# A minibinder against a bacterial methyltransferase

Target, a bacterial methyltransferase: MKKIRPTSGKVKQALFNILYDITGESFLDLFAGTGEIGLTAVKKGASQVIFVEKDRKRAEQIKKKVSKYTQNFKVITADAIKFLKNYKKEAFDIIFADPPYDYKDYEKLIDLALEKLSENGVFILEHRSDRHFGADEERTYGDTTLSFWRKA

Starting binder, 68 residues: QSAEDRAYLKEIRSSLDAELQRQRRLIIRAWNIAGPNKDSVIAPIKNKKGKSKRVEITRQEYEDLLAQ

Here is the predicted structure of the unmutated complex.
């Protein structure tokens, strides 16, 4: 079984520098993993952070880690696509997805994520640099690329 | 000019200031996403009625925005 690899510190720093000021915005971390991206959003003042992680043990680790900083968050143990299909509440200002490198459902993931963006929201996908998904903009950091879609 | 009038005007200005600050942040994000080599960026701007329109913001206008 392959080890889950977190987003690199350089990629994380670049992401939040690009997002600038996220104070008061809602943030969805779709493949939360260790929870570092969503936790960084909590620390930078996002008003609502939801972590989606399908592995129950990782989800419990995220809860323990984040509760040290805030009580205003949710961790959902679910598949990302299933979560997006079933989610009926308010849209998100920022949606971040870092699926595993062998992920097969990129097109469905992107379509569903874009449907759940608020007005002026942004979807960010972290993926291998040898892939392209028709994003509005890309930022490449070696073999890792951040792709950005802004809601029109 | 009453204290009530001044309080009311402050409330309206405070609301407008908060919306202007939110719009400023969205423009900066749009430039950060697009990158430093662009001459302009399209960003959604809300009018006083809360309706968005897409506005082309030039590099000079962006630099003026940052200088505030």
């Amino acid at each position: 079984m392959k080890k889950i690899r977190p987003t690199s510190g350089k990629v994380k720093q670049a992401l939040f520098n690009i997002l600038y000021d996220i104070t008061g915005e809602s943030f969805l971390d779709l493949f939360a993993g260790t929870g570092e991206i969503g936790l960084t959003a909590v620390k930078k003042g996002a008003s609502q952070v939801i972590f989606v992680e399908k592995d129950r043990k990782r989800a419990e680790q995220i809860k323990k880690k984040v509760s040290k900083y805030t009580q205003n968050f949710k961790v959902i143990t679910a598949d990302a696509i299933k979560f997006l299909k079933n989610y009926k509440k308010e849209a998100f200002d920022i949606i971040f997805a870092d699926p595993p490198y062998d992920y097969k459902d990129y097109e469905k993931l992107i379509d569903l994520a874009l449907e759940k963006l608020s007005e002026n929201g942004v979807f960010i996908l972290e993926h291998r640099s040898d892939r392209h998904f028709g994003a509005d903009e890309e930022r490449t950091y070696g073999d890792t690329t951040l792709s950005f879609w802004r809601k029109a | 000019q009453s204290a009530e009038d001044r309080a009311y005007l402050k409330e309206i200005r405070s609301s407008l200031d908060a919306e202007l600050q939110r719009q400023r942040r969205l423009i900066i994000r749009a430039w950060n996403i697009a990158g430093p080599n662009k001459d302009s960026v399209i960003a959604p701007i809300k009018n006083k009625k809360g309706k968005s329109k897409r506005v082309e913001i030039t590099r000079q206008e962006y630099e003026d925005l940052l200088a505030q």

The site on the target combined helical residues N17, I18 and L19, the adjoining loop from Y20 to E25, and a largely strand-built surface that included N120, V122, E137, R139, F148 and R150, bordered by loop residues E119 and A152. The binder faced it mainly with its second helix and two strands.

All structures and binding effects described here came from computer predictions, not from experiments. Each step altered the parent sequence, meaning the best design up to that point, and was compared with it.

## The second helix and its surroundings

Step 1 made two swaps, R22→K/G35→A. Binder R22, in the second helix, had no regular target contact, and G35, in the following loop, only grazed target R139. Computed binding went down sharply, and the pair was discarded. The variant could not be placed on the target with confidence. Glycine allows backbone angles that are awkward for alanine, so the loop may have been strained, but neither swap was tested alone.

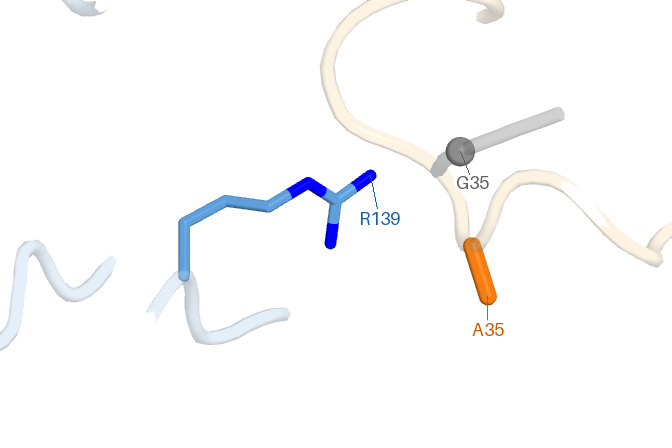
The binder's G35→A swap near target R139, with the old side chain in gray, the new one in orange and target residues in blue. Here and below, any dashes link polar atoms that lie close in one sampled model; the text counts only contacts that most of the models share.

Step 2, K46→E, reversed a charge on the binder's first strand, where the lysine had formed a salt bridge with target E119. Predicted affinity was essentially unchanged, and the parent sequence stayed. The glutamate found no lasting partner. Exposed salt bridges compete with water, which may explain why this one seemed dispensable.

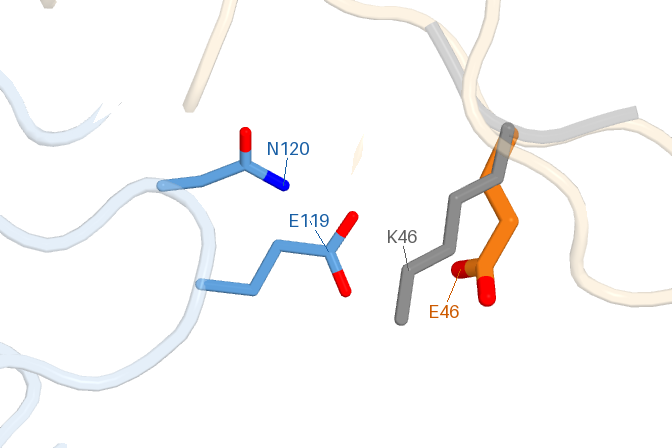
K46→E beside target E119 and N120.

In step 3, L26→Y replaced a leucine of the second helix that rested against target N120. The variant ranked about level and was not kept. The tyrosine also lay against N120, while binder P44 lost its contact with that residue. The larger ring apparently redistributed the packing without improving it.

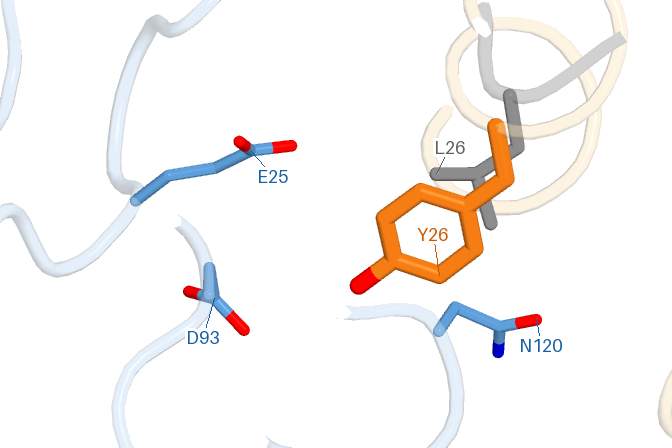
L26→Y with target E25, D93 and N120.

Step 4 was N32→L, near the end of the same helix. The asparagine had hydrogen-bonded to the backbone of target N17 and I18 and lain against I18, while its own backbone bonded to target R139. The result was a predicted gain, and L32 entered the parent sequence. Leucine gave up the bonds to N17 and I18, kept the I18 packing and the R139 bond, and added contact with target Y20. Covering nonpolar surface on I18 and Y20 probably outweighed the lost hydrogen bonds, since a polar side chain must shed water to form them.

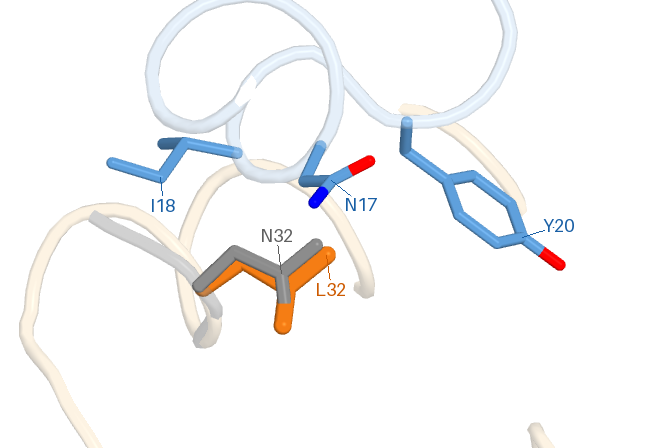
N32→L among target N17, I18 and Y20.

Step 5, L66→Y, lay in the binder's third helix, where the leucine just brushed target Y20. Computed binding held steady, so L66 remained. The tyrosine did pack against Y20, but this added contact, perhaps too peripheral to matter, brought no clear benefit.

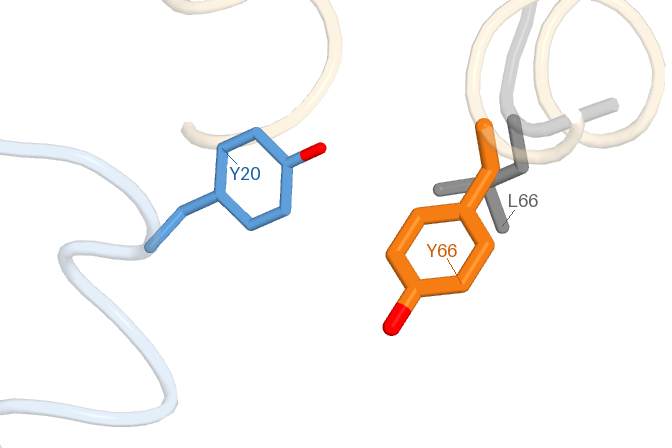
L66→Y next to target Y20.

## The first strand and the outlying positions

Step 6 introduced A43→Q in the first strand, where the alanine scarcely reached target R150. Predicted affinity increased, and the swap was carried forward. The glutamine hydrogen-bonded to target N120 and R150, and neighboring binder P44 gained contact with target A152. A longer side chain with an amide that can both donate and accept hydrogen bonds plausibly suited this polar patch. In contrast to position 32, the predictions here rewarded added polarity.

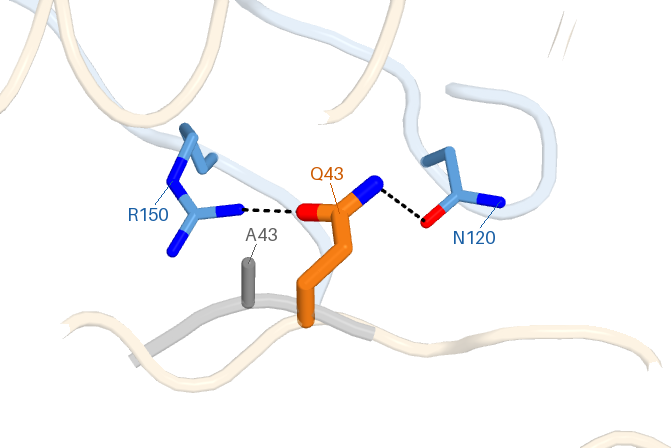
A43→Q with target N120 and R150.

Step 7, R6→L, changed a residue of the first helix that had no consistent contact with the target. The variant ranked lower and was dropped. Leucine made no such contact either, so the interface did not explain the loss. An effect on the binder's own fold or charge was one possibility.

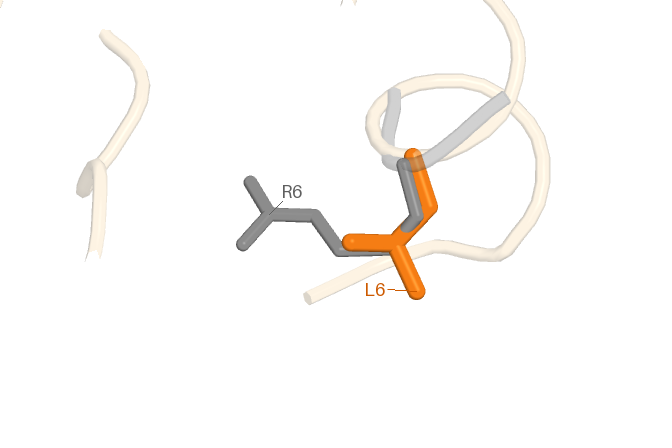
R6→L, with no target residue near enough to draw.

In step 8, L16→D put a negative charge in the loop between the first two helices, where the leucine had not engaged the target. There was no appreciable predicted change, and the parent sequence was retained. The aspartate likewise had no steady partner. Binder P44 picked up a contact with target E119, without evident benefit.

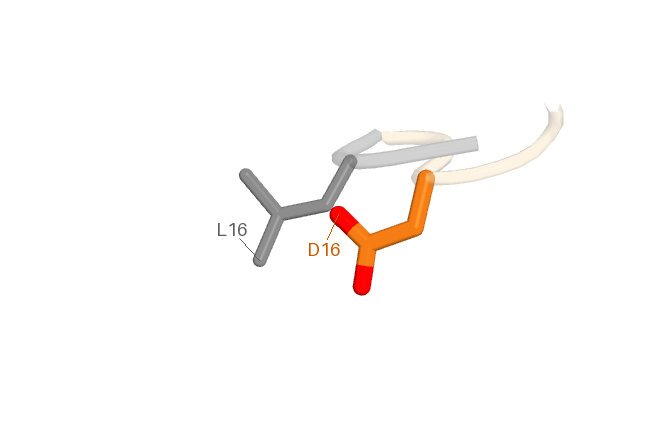
L16→D, too far from the target for any of its residues to appear.

## The face of the second helix and the adjacent strand

Step 9 was R29→A. This arginine of the second helix had hydrogen-bonded to the backbone of target L19 and D21, packed against L19 and formed a salt bridge with target E25. A large predicted loss followed, and R29 stayed. With alanine, no reliable binding arrangement emerged. Arginine's long chain ends in a positively charged group able to serve backbone carbonyls and an acidic side chain together, which a methyl group cannot do. Because the swap came alone, it strongly suggested that R29 anchored the helix to the target loop.

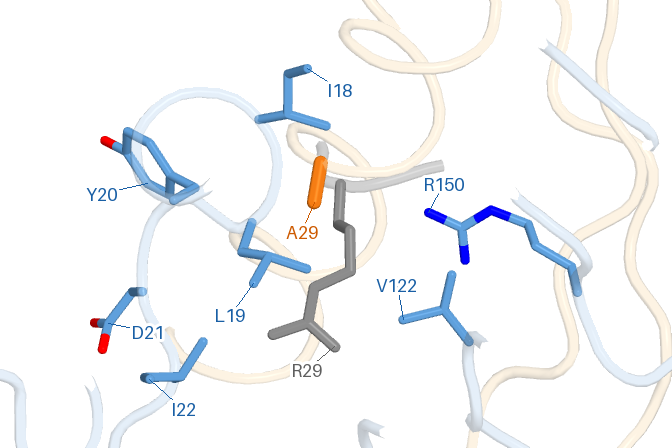
R29→A amid target residues I18 to I22, V122 and R150.

Step 10, A34→N, altered the end of the second helix, where the alanine lightly touched target E137 and R139. The swap was predicted to destabilize the complex and was set aside. Asparagine made only glancing contact with those residues and with target R150, forming no steady hydrogen bond. It also favors helices less than alanine does, so it may have weakened the local structure for little in return.

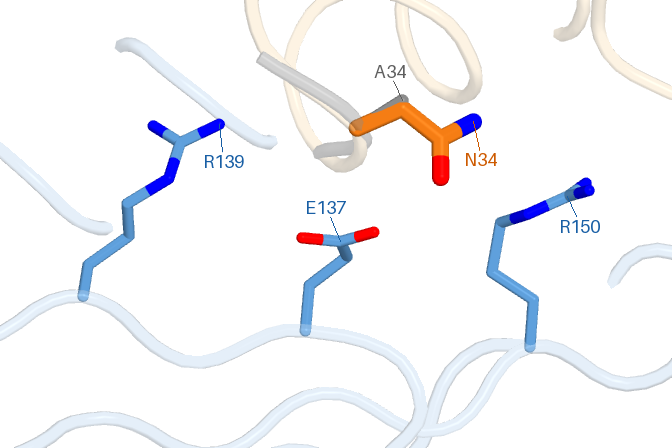
A34→N near target E137, R139 and R150.

Step 11 combined R13→F/I42→T. Binder R13, in the first helix, had no stable target contact, while I42, in the first strand, used its backbone to hydrogen-bond to target R150. Computed binding went up, and both swaps joined the parent sequence. F13 still did not engage the target, T42 preserved the backbone bond, and binder P44 gained contact with target E119. Threonine, like isoleucine, is branched near the backbone and suits a strand. The contacts offered no clear reason for the gain, however, and neither swap could be credited separately.

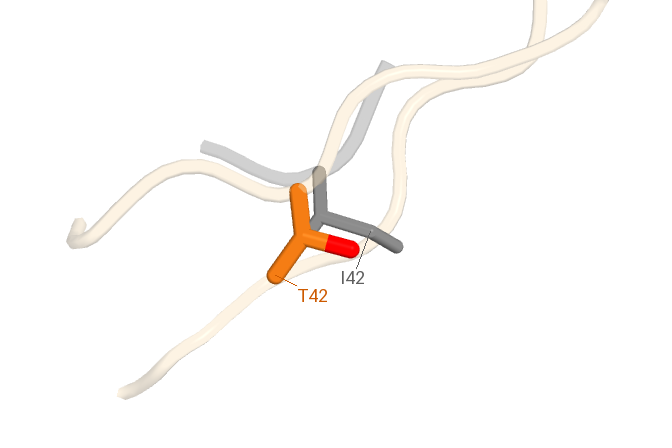
I42→T, with no target residue within drawing range.

Step 12 tried L16→D again, now in the updated parent sequence, where the loop leucine still lacked a target partner. The variant ranked about the same and was not adopted. Once more the aspartate made no regular contact, consistent with a position that had little bearing on the interface.

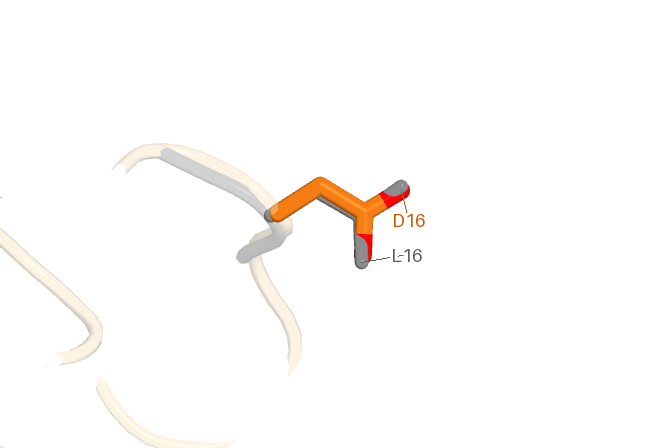
L16→D in the updated binder, with no target residue close enough to show.

Step 13, R25→Y/R29→V, replaced two arginines of the second helix. R25 had lain against target Y20 and D21 and formed a salt bridge with D21, while R29 had engaged target L19, D21 and E25. Predicted affinity decreased steeply, and both arginines were retained. The variant had no trustworthy placement on the target, probably because positive charges and hydrogen-bond donors facing an acidic loop had been removed. Since losing R29 alone had already caused such a collapse, this step could not establish how much R25 mattered.

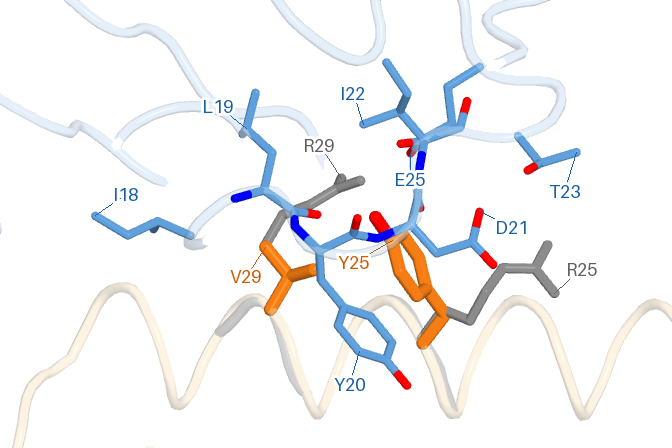
R25→Y/R29→V laid onto the parent sequence's pose, beside target residues I18 to T23 and E25.

Step 14 paired A34→G/V41→P. Binder A34 had been in marginal contact with target E137 and R139, and V41, in the first strand, with target R150. The variant ranked far lower and was discarded. Its position on the target was uncertain. Glycine tends to loosen helices, and proline can disrupt strands, so either swap, or both, might have disturbed the backbone presented to the target.

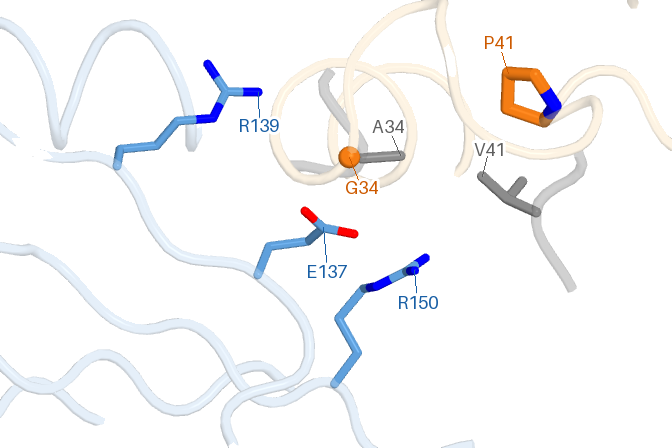
A34→G/V41→P near target E137, R139 and R150.

## The strands beside target N120 and A152

Step 15, P44→A, replaced a proline in the first strand that lay against target E119, N120 and A152. The swap was predicted to stabilize the complex, and A44 became part of the parent sequence. Alanine kept the E119 contact and formed a backbone hydrogen bond to N120. Binder R54 gained packing against A152, while binder L26 lost its contact with N120 and Q43 lost its hydrogen bond to that residue. Proline has no backbone NH to donate, so restoring that group probably let the strand fit the target better.

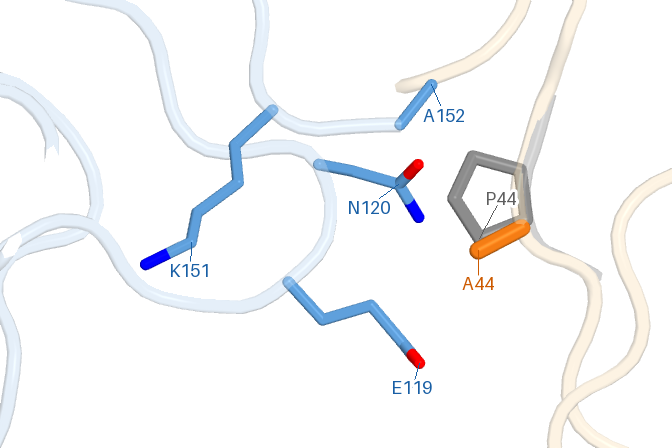
P44→A with target E119, N120, K151 and A152.

Step 16 enlarged the same position with A44→W, replacing the alanine that touched target E119 and bonded through its backbone to N120. Computed binding stayed level, and alanine remained. Tryptophan preserved both interactions and added packing against target N120 and A152. That such different side chains fared alike supported the inference that their shared backbone bond mattered more than bulk.

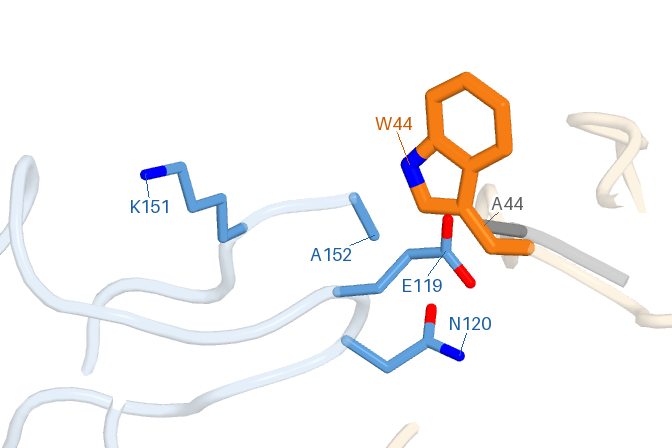
A44→W beside target E119, N120, K151 and A152.

Step 17 was R54→V in the second strand. The arginine had packed against target A152 and hydrogen-bonded to its backbone. Predicted affinity hardly moved, and the parent sequence stood. Valine only skimmed A152, so the arginine's contacts at the end of the target chain appeared to contribute little.

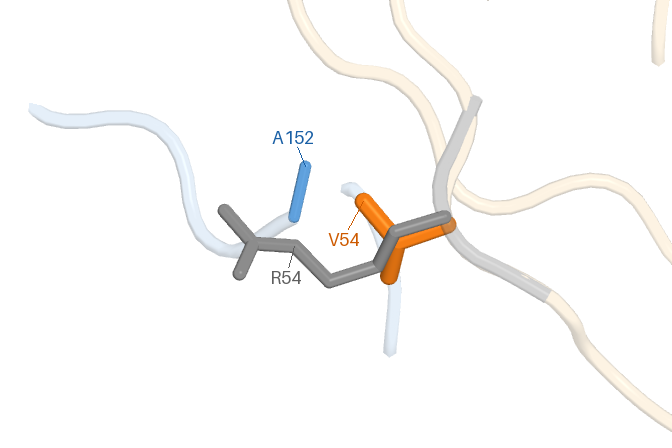
R54→V next to target A152.

## What the predictions favored at this site

The best design overall came from step 15 and carried R13→F/N32→L/I42→T/A43→Q/P44→A. It ranked far higher than the starting binder, and its interface was predicted with confidence.

Its sequence: QSAEDRAYLKEIFSSLDAELQRQRRLIIRAWLIAGPNKDSVTQAIKNKKGKSKRVEITRQEYEDLLAQ

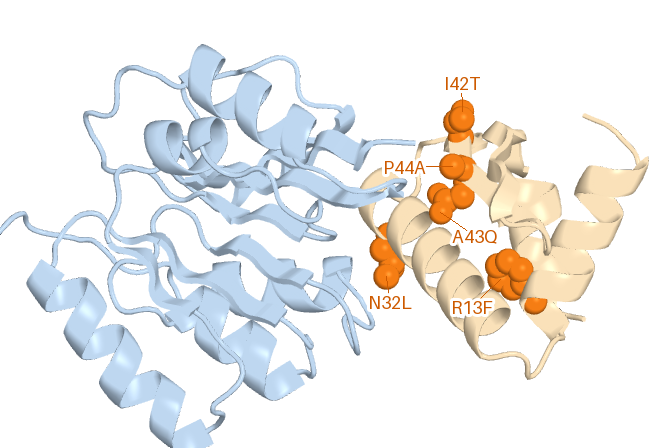
The whole final complex, with the target in pale blue, the binder in pale orange and side chains that differ from the start as orange spheres.

On the second helix, the predictions favored arginine at binder position 29, reaching the backbone of target L19 and D21 and the charge of E25. Binder R25 complemented target D21, although it was never tested alone. Position 32 was better served by leucine than asparagine against target I18 and Y20. Binder I28 covered Y20, and I33 lay against target I18, V122, E137, F148 and R150, but neither was varied.

Along the first strand, the predictions favored a polar glutamine at position 43, hydrogen-bonding to target R150, and a residue with a free backbone NH at position 44, facing target N120. The backbone bond from position 42 to R150 persisted with either isoleucine or threonine.

Extra bulk at binder positions 26, 44 and 66 earned no predicted gain, and the contacts of K46 and R54 seemed expendable. The predictions argued against removing R29, introducing R6→L or A34→N, and, less specifically, making the paired swaps that put alanine at position 35 or glycine and proline at positions 34 and 41.